# Editing a minibinder against an archaeal eRF1 domain-containing protein

The starting design is a helical minibinder of 93 residues that lays its third and fourth helices against an eRF1 domain-containing protein from a Hadesarchaea archaeon. All structures and binding effects here are computed, not measured, and may be mistaken.

Target sequence: MEELVAGRGLATYGEREIRHSLELGAVELLLISEGIRKNRVTAKCQACGHELRETIEDVEKFKKQLPARECPSCGETRLSLVESKDVVQELLELADQFGAGAEFISTETEEGKQLLLAFKGLAALLRFRPAA

Starting binder: NRRERRVERIARRAERAGYRINRRAARAGRPGEFSPRDVRELLRFARELLRFAPPREARRLFATLEELGRTNTMLFRVIFGFVIRRVRRAARQ

The predicted pose of the binder on its target:
């Protein structure tokens, strides 16, 4: 299995994979599009206590839609916003904590447009690649 | 200075090659898909540019581009553009 590790190609993408790689200390440089808008929101049902977490671009639009939205656990329309966090800020904090650098890439460039449109604004250069 | 001018000349050529290759793929209805020949051309530019980067970084970036050229040409484009910018920045130092 060790011979099957793709150790020569050290780049990845995807928020979940990047977060995992950051926490393992595998990220050397986080690449972030300047055009990225990602917010992790948590809503809580006031009737049953169920928590709903989503990643969205527009927190105010999400808040406007909450009064009509049914709780997936109990069906009541009692969801309220309890937390909103900038995903980029979260990743920058992880990068600082685990020793990764970060670089922002302008959307005025073709590579910056591609990063935003095809990779949702996030990629990383790795120090090492976990086993496939 | 002379180093900066040389790097800028190579970077402009690399950008023009990337633009031409992207336009060709789009005209053929395959945006973001690079032929092996196109990947080899862009890798030649990357090799030239990375001579101006620290050797350890250069080796890792080039190896990453080689693999992406075979496996994910859309991410290859992103990293290729980053290499151009990285080398331009290094040349000013």
């Amino acid at each position: 299995m060790e011979e099957l590790v793709a150790g020569r190609g050290l780049a990845t993408y995807g928020e979940r994979e990047i977060r995992h790689s950051l926490e393992l200390g595998a990220v050397e440089l986080l690449l972030i599009s300047e055009g990225i808008r990602k917010n992790r929101v948590t809503a809580k049902c006031q009737a049953c206590g169920h928590e709903l977490r989503e990643t969205i671009e527009d927190v105010e639009k999400f808040k406007k839609q909450l009064p009509a939205r049914e709780c997936p656990s109990c069906g009541e329309t009692r969801l309220s916003l309890v937390e909103s966090k900038d995903v980029v800020q979260e990743l920058l904090e992880l990068a600082d904590q685990f020793g990764a650098g970060a670089e922002f890439i302008s959307t005025e460039t073709e590579e910056g447009k591609q990063l935003l449109l095809a990779f949702k604004g996030l990629a990383a250069l790795l120090r090492f690649r976990p086993a496939a | 200075n002379r180093r900066e001018r040389r790097v800028e000349r190579i970077a402009r050529r690399a950008e023009r090659a990337g633009y031409r290759i992207n336009r060709r793929a789009a005209r053929a209805g395959r945006p973001g898909e690079f032929s092996p020949r196109d990947v080899r051309e862009l890798l030649r530019f990357a090799r030239e540019l990375l001579r101006f980067a620290p050797p350890r970084e250069a080796r890792r970036l080039f190896a990453t581009l080689e693999e992406l050229g075979r496996t994910n040409t859309m991410l290859f484009r992103v990293i290729f553009g980053f290499v151009i910018r990285r080398v331009r920045r290094a040349a000013r130092q």

Binder helix 4 supplies most of the hydrophobic contact. Its Met74, Leu75 and Val78 gather around target Phe119, while its Ile79 and Phe82 reach the target's strands at Leu125. Binder Arg77 forms a salt bridge with target Glu110, and binder Arg85 and Arg89 pair with target Glu103. Helix 3 follows the target loop at Gly9 and Leu10, and its Arg60 pairs with target Glu28.

## M74L

M74L, in helix 4, is predicted to be harmless but brings no gain. Leucine rests against target Phe119 just as methionine does, so either hydrophobic side chain seems to serve. The starting design remains the running best.

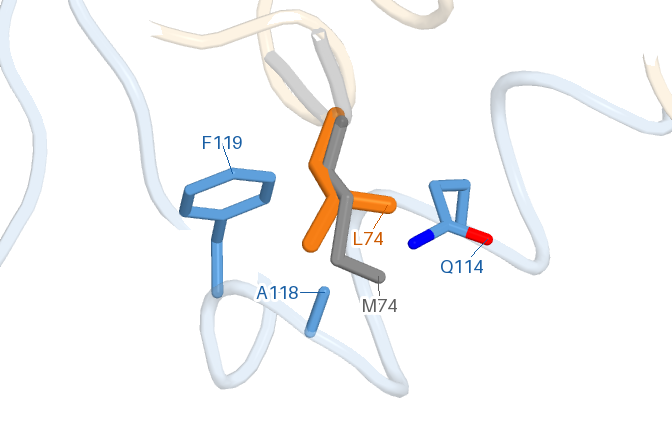
M74L beside target Gln114, Ala118 and Phe119, with the old side chain gray, the new one orange and target residues blue. Each close-up shows one of several predicted models, with close polar atoms joined by dashes; the description keeps to bonds found in a majority of the models.

## L75S, V78M and G81I

With L75S, V78M and G81I in helix 4, predicted affinity is far lower. The candidate cannot be placed reliably on the target, so only the old contacts offer clues. Serine removes hydrophobic bulk beside target Phe119, and methionine may fit poorly where binder Val78 meets target Gln114 and Leu115.

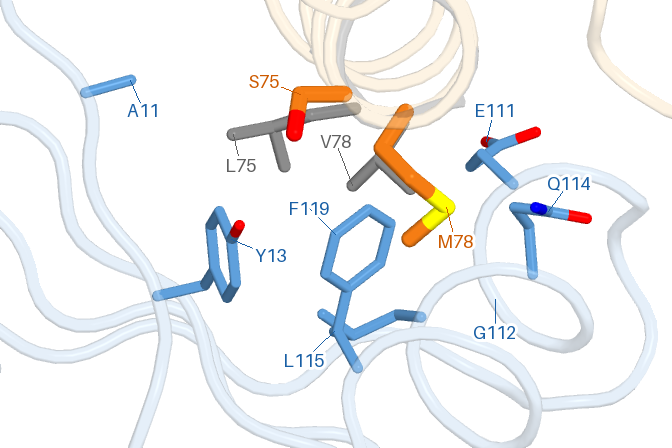
V78M and L75S laid onto the earlier design's pose, near target Gln114, Leu115 and Phe119.

## F82D

F82D is expected to reduce affinity sharply. In helix 4, Phe82 covers target Leu29, Leu31 and Leu125 and touches Glu103. No dependable pose emerges with aspartate, probably because it strips that leucine patch of its partner and brings a negative charge next to a glutamate.

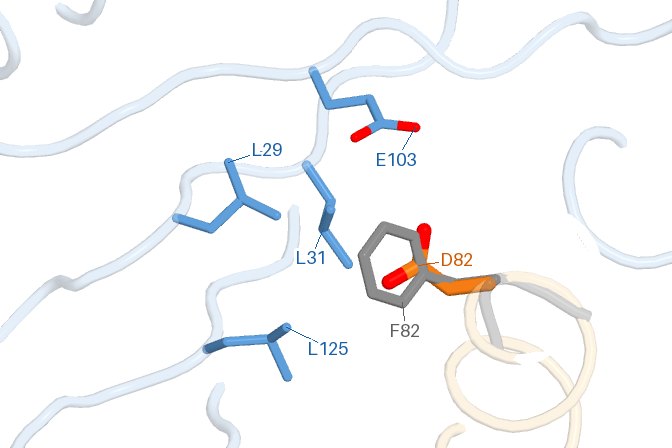
F82D laid onto the earlier design's pose, among target Leu29, Leu31, Glu103 and Leu125.

## T64L

The helix 3 edit T64L is predicted to be harmful. Binder Thr64 sits against target Leu10 and hydrogen-bonds to its backbone. Leucine lacks the hydroxyl and may be too large this close to the loop, although the candidate's placement is too uncertain to tell.

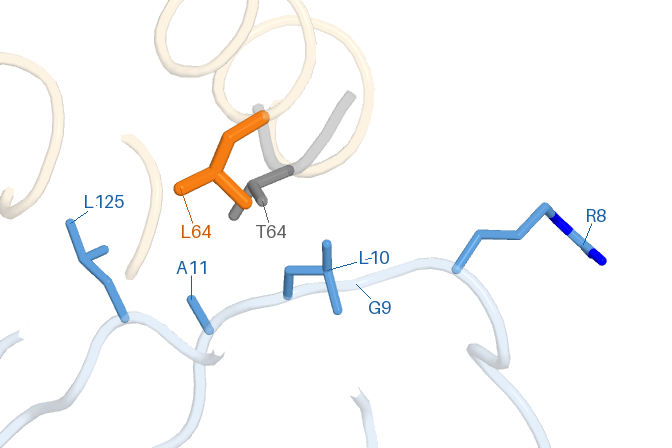
T64L beside target Gly9, Leu10 and Ala11.

## E66R, L75S and R77K

Combining E66R, L75S and R77K leaves predicted affinity much lower. Binder Glu66 has no lasting target contact, whereas Leu75 meets target Phe119 and binder Arg77 engages target Glu110 and Gln114. The recurring L75S is a reasonable suspect, but the edits are not separated and the new contacts are unresolved.

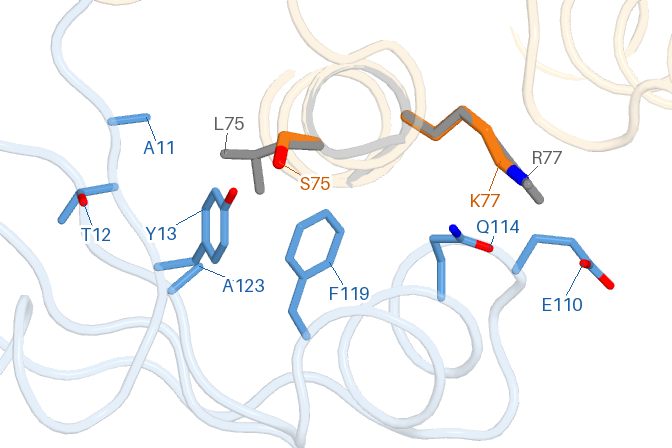
L75S and R77K laid onto the earlier design's pose, near target Glu110, Gln114 and Phe119.

## A63W, N72I and L75I

A63W, N72I and L75I together are predicted to be very harmful. Binder Ala63 only grazes target Arg8 and Gly9, and Asn72, in a binder loop, brushes target Tyr13 and Phe119. Tryptophan could crowd the target loop, or isoleucine at binder position 75 could fit target Phe119 less well. Without a trustworthy pose, both remain guesses.

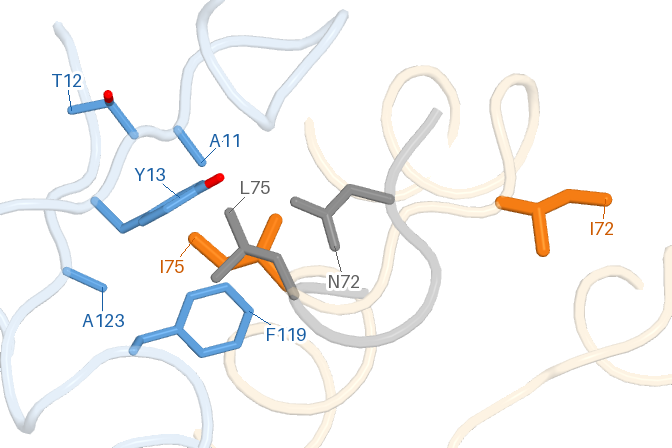
L75I and N72I near target Tyr13, Phe119 and Ala123.

## G81F

G81F is expected to enhance affinity. In helix 4, Gly81 hardly reaches target Glu111, while the new ring lies against it. Phenylalanine probably fills unused space along the glutamate's nonpolar stem, and replacing glycine may also steady the helix. This candidate becomes the running best, and G81F is carried forward.

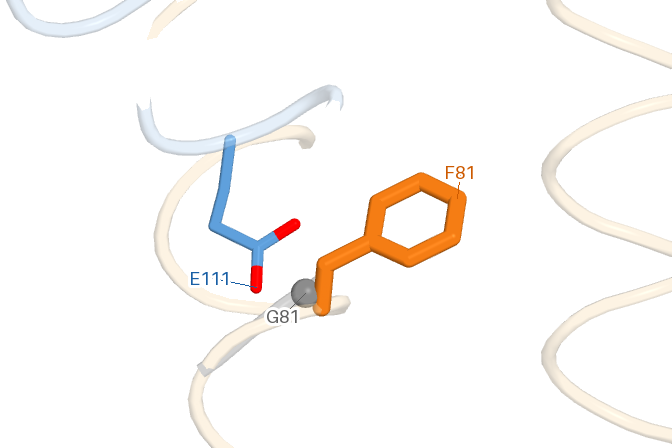
G81F beside target Glu111.

## T64V

On the new running best, T64V leaves predicted affinity essentially unchanged. Valine gives up the hydrogen bond to the backbone of target Leu10 but nestles against that residue, suggesting that threonine's shape matters more than its hydroxyl. Elsewhere, gains such as binder Val78 meeting target Phe119 accompany the loss of binder Leu61 and Phe82 contacts with target Leu125. The edit is not kept.

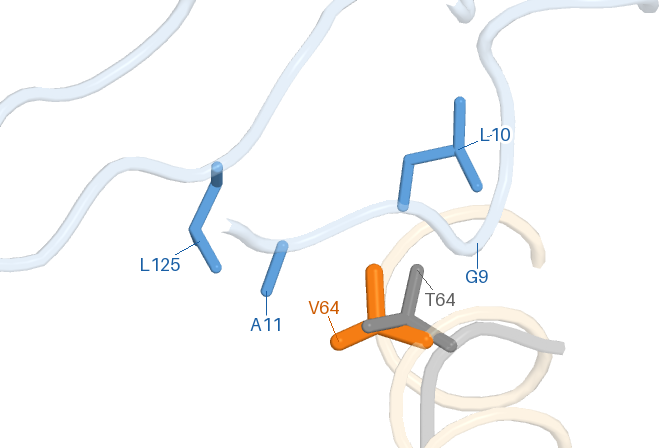
T64V beside target Gly9, Leu10 and Leu125.

## R56N, R77N and V78Y

R56N, R77N and V78Y are expected to reduce affinity greatly. Binder Arg56 has no regular partner on the target, but asparagine at position 77 cannot keep the salt bridge to target Glu110. Tyrosine may also overfill the space binder Val78 occupies among target Glu111, Gln114 and Leu115. The candidate finds no convincing position.

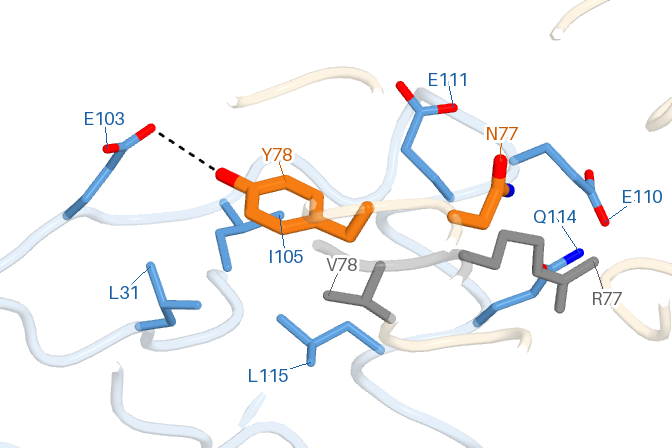
V78Y and R77N near target Glu110, Glu111, Gln114 and Leu115.

## A63E, E67D and R86Y

Predicted affinity is far lower with A63E, E67D and R86Y. In the running best, Glu67 leans on target Gly9, binder Ala63 skims the same loop, and binder Arg86 just reaches target Leu29. Aspartate is shorter than glutamate and less suited to a helix, which may matter, but the uncertain pose leaves the cause open.

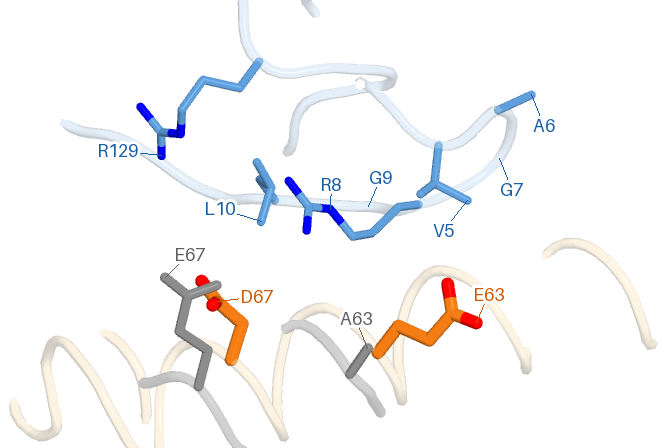
E67D and A63E near target Gly7, Arg8 and Gly9.

## L75E, R86Y and R89L

The helix 4 edits L75E, R86Y and R89L are predicted to be strongly harmful. Glutamate puts a charge where binder Leu75 meets target Phe119, and leucine cannot replace binder Arg89 in its salt bridge with target Glu103. Either change could explain why no clear binding arrangement appears.

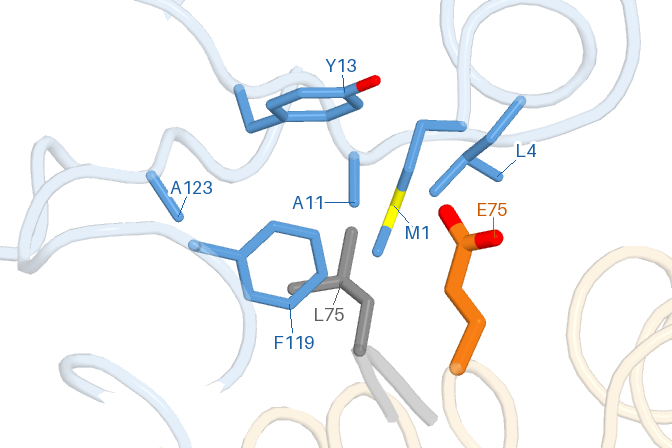
L75E near target Ala11, Tyr13 and Phe119.

## L68Y, R77P and F81K

L68Y, R77P and F81K are expected to reduce affinity severely. Proline removes the salt bridge to target Glu110 and probably distorts binder helix 4, while lysine sacrifices the ring lying on target Glu111. Tyrosine adds bulk where binder Leu68 lightly touches target Ala11. The modelled complex is too doubtful to apportion blame.

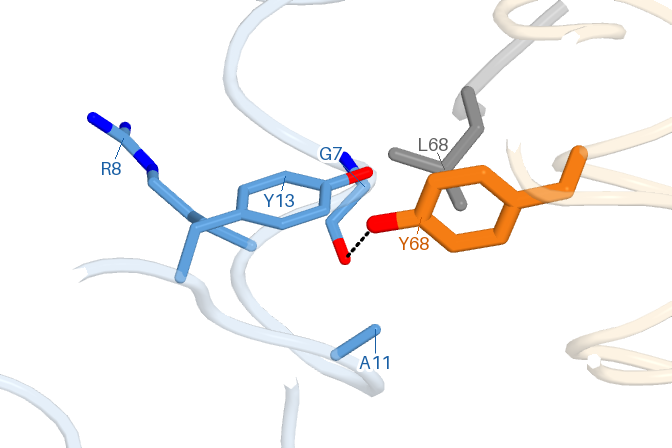
L68Y near target Arg8, Ala11 and Tyr13.

## E67A, L75Y and F82Y

The candidate with E67A, L75Y and F82Y has much lower predicted affinity. Its contacts cannot be read reliably. Alanine offers less surface to target Gly9, and the tyrosines bring hydroxyls toward target Phe119 and the leucine patch, where burying a polar group may be costly.

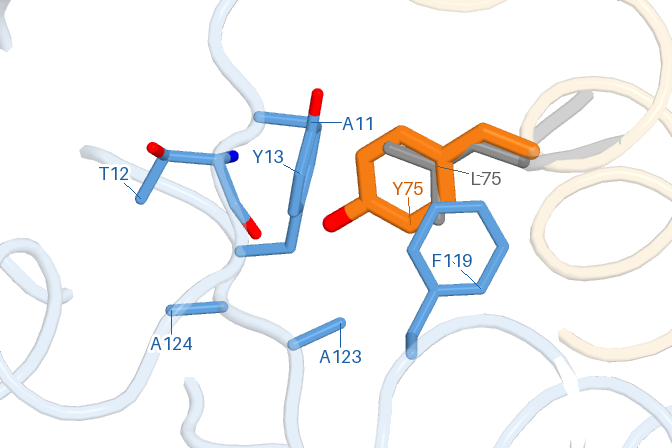
L75Y laid onto the earlier design's pose, near target Tyr13, Phe119 and Ala123.

## T64S

T64S is predicted to be very harmful. Serine keeps the backbone hydrogen bond to target Leu10 and adds one to Gly9. Binder Leu61 and Phe82 lose target Leu125, but that also happens with the harmless T64V, so the contacts do not explain the drop. Taken together, serine, valine and leucine suggest that binder position 64 needs a compact, beta-branched side chain.

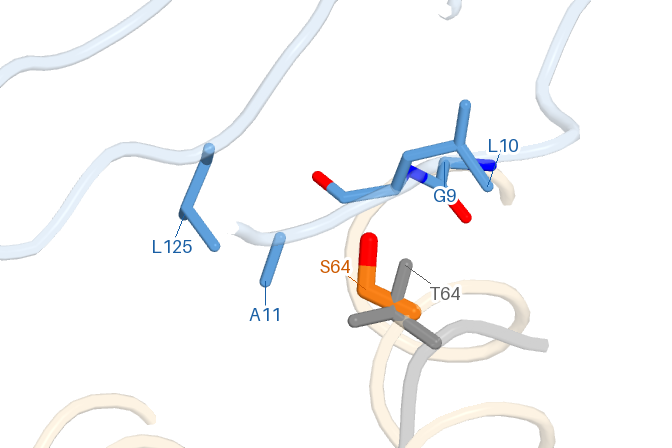
T64S beside target Gly9, Leu10 and Leu125.

## E67F, M74A and R77F

Together, E67F, M74A and R77F are predicted to be helpful. Binder Phe67 spreads across target Gly7, Arg8 and Gly9, where glutamate meets only Gly9. Glycines leave the backbone exposed, which plausibly suits a flat ring. Binder Ala74 still touches target Phe119 and now meets Gln114.

Binder Phe77 trades arginine's salt bridge and hydrogen bond for packing against target Glu110, Glu111 and Gln114. Helix 1 supplies new polar contacts, its Arg23 pairing with target Glu110 and its Tyr19 hydrogen-bonding to target Glu111, though binder Leu61 loses target Leu125. No single edit can take the credit, and all three pass into the running best.

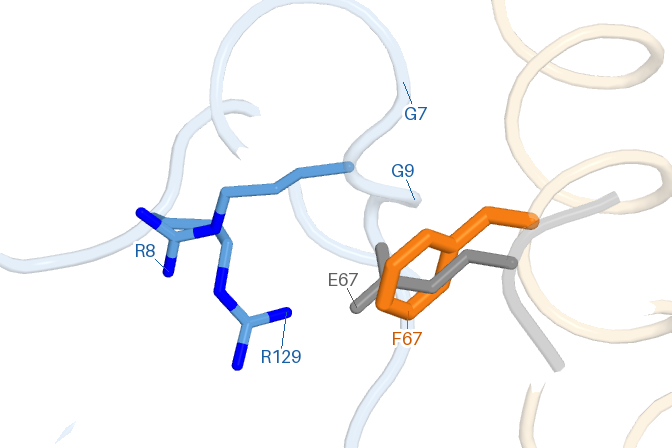
E67F beside target Gly7, Arg8 and Gly9.

## A63M, L75A and I79W

Adding A63M, L75A and I79W makes predicted affinity far lower. Binder Trp79 keeps isoleucine's contact with target Leu125 and adds Ala11, Leu31 and Ala124. Binder Ala75 touches target Tyr13 as well as Phe119, and binder Met63 merely grazes target Arg8. Binder Arg23 loses its packing against target Glu110.

These contacts do not readily explain so large a loss. Tryptophan may wedge the surfaces apart, or alanine may underfill leucine's space. None of the edits is kept.

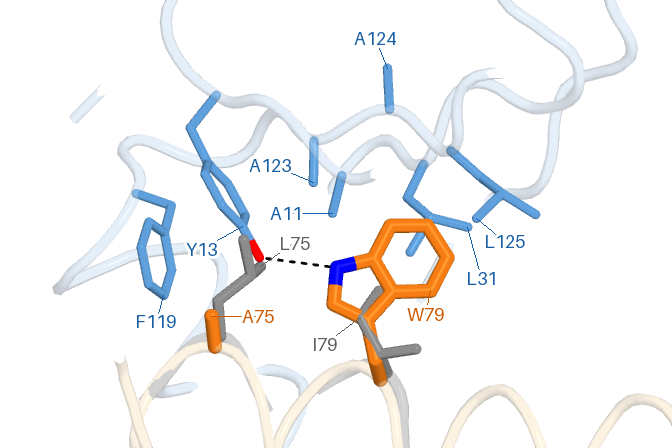
I79W and L75A among target Tyr13, Leu31, Phe119 and Leu125.

## The design with E67F, M74A, R77F and G81F

The best design overall carries these four edits, and its predicted affinity is far higher than that of the start. Its interface is modelled with confidence, with binder Asn22 also hydrogen-bonding to target Glu110 and binder Arg85 now pairing with target Glu111.

Final binder: NRRERRVERIARRAERAGYRINRRAARAGRPGEFSPRDVRELLRFARELLRFAPPREARRLFATLEFLGRTNTALFFVIFFFVIRRVRRAARQ

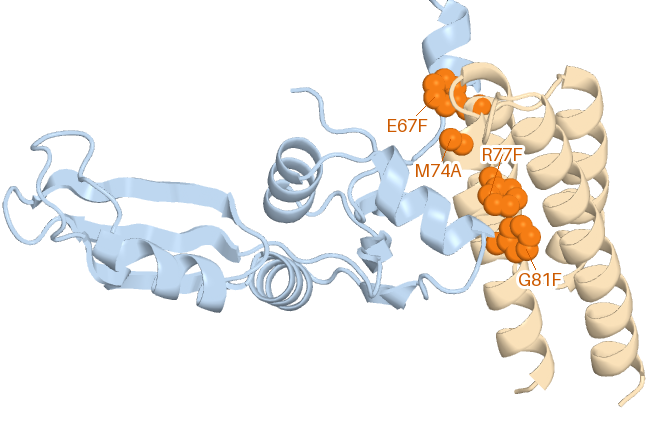
The whole final complex, with the target pale blue, the binder pale orange and the side chains from E67F, M74A, R77F and G81F as orange spheres.

## What this target wants from a binder

The predictions favor a hydrophobic face on binder helix 4, with Phe82 on the target's leucine patch and Phe81 against target Glu111. They also favor keeping binder Leu75, Val78 and Ile79, though these are only ever changed alongside other residues. Position 74 is more forgiving. On helix 3, position 64 does best with threonine or valine.

Phenylalanines at binder positions 67 and 77 are favored as a set with Ala74, covering the target's glycine-rich loop and its helix around Glu110. Around this core, the best model pairs binder Arg23, Arg60, Arg85 and Arg89 with target glutamates.

The predictions argue against aspartate at binder position 82 and serine or leucine at 64. Less directly, they discourage polar side chains at 75, extra bulk at 78 or 79, and proline in helix 4. Throughout, a close fit appears to count for more than an added hydrogen bond or contact.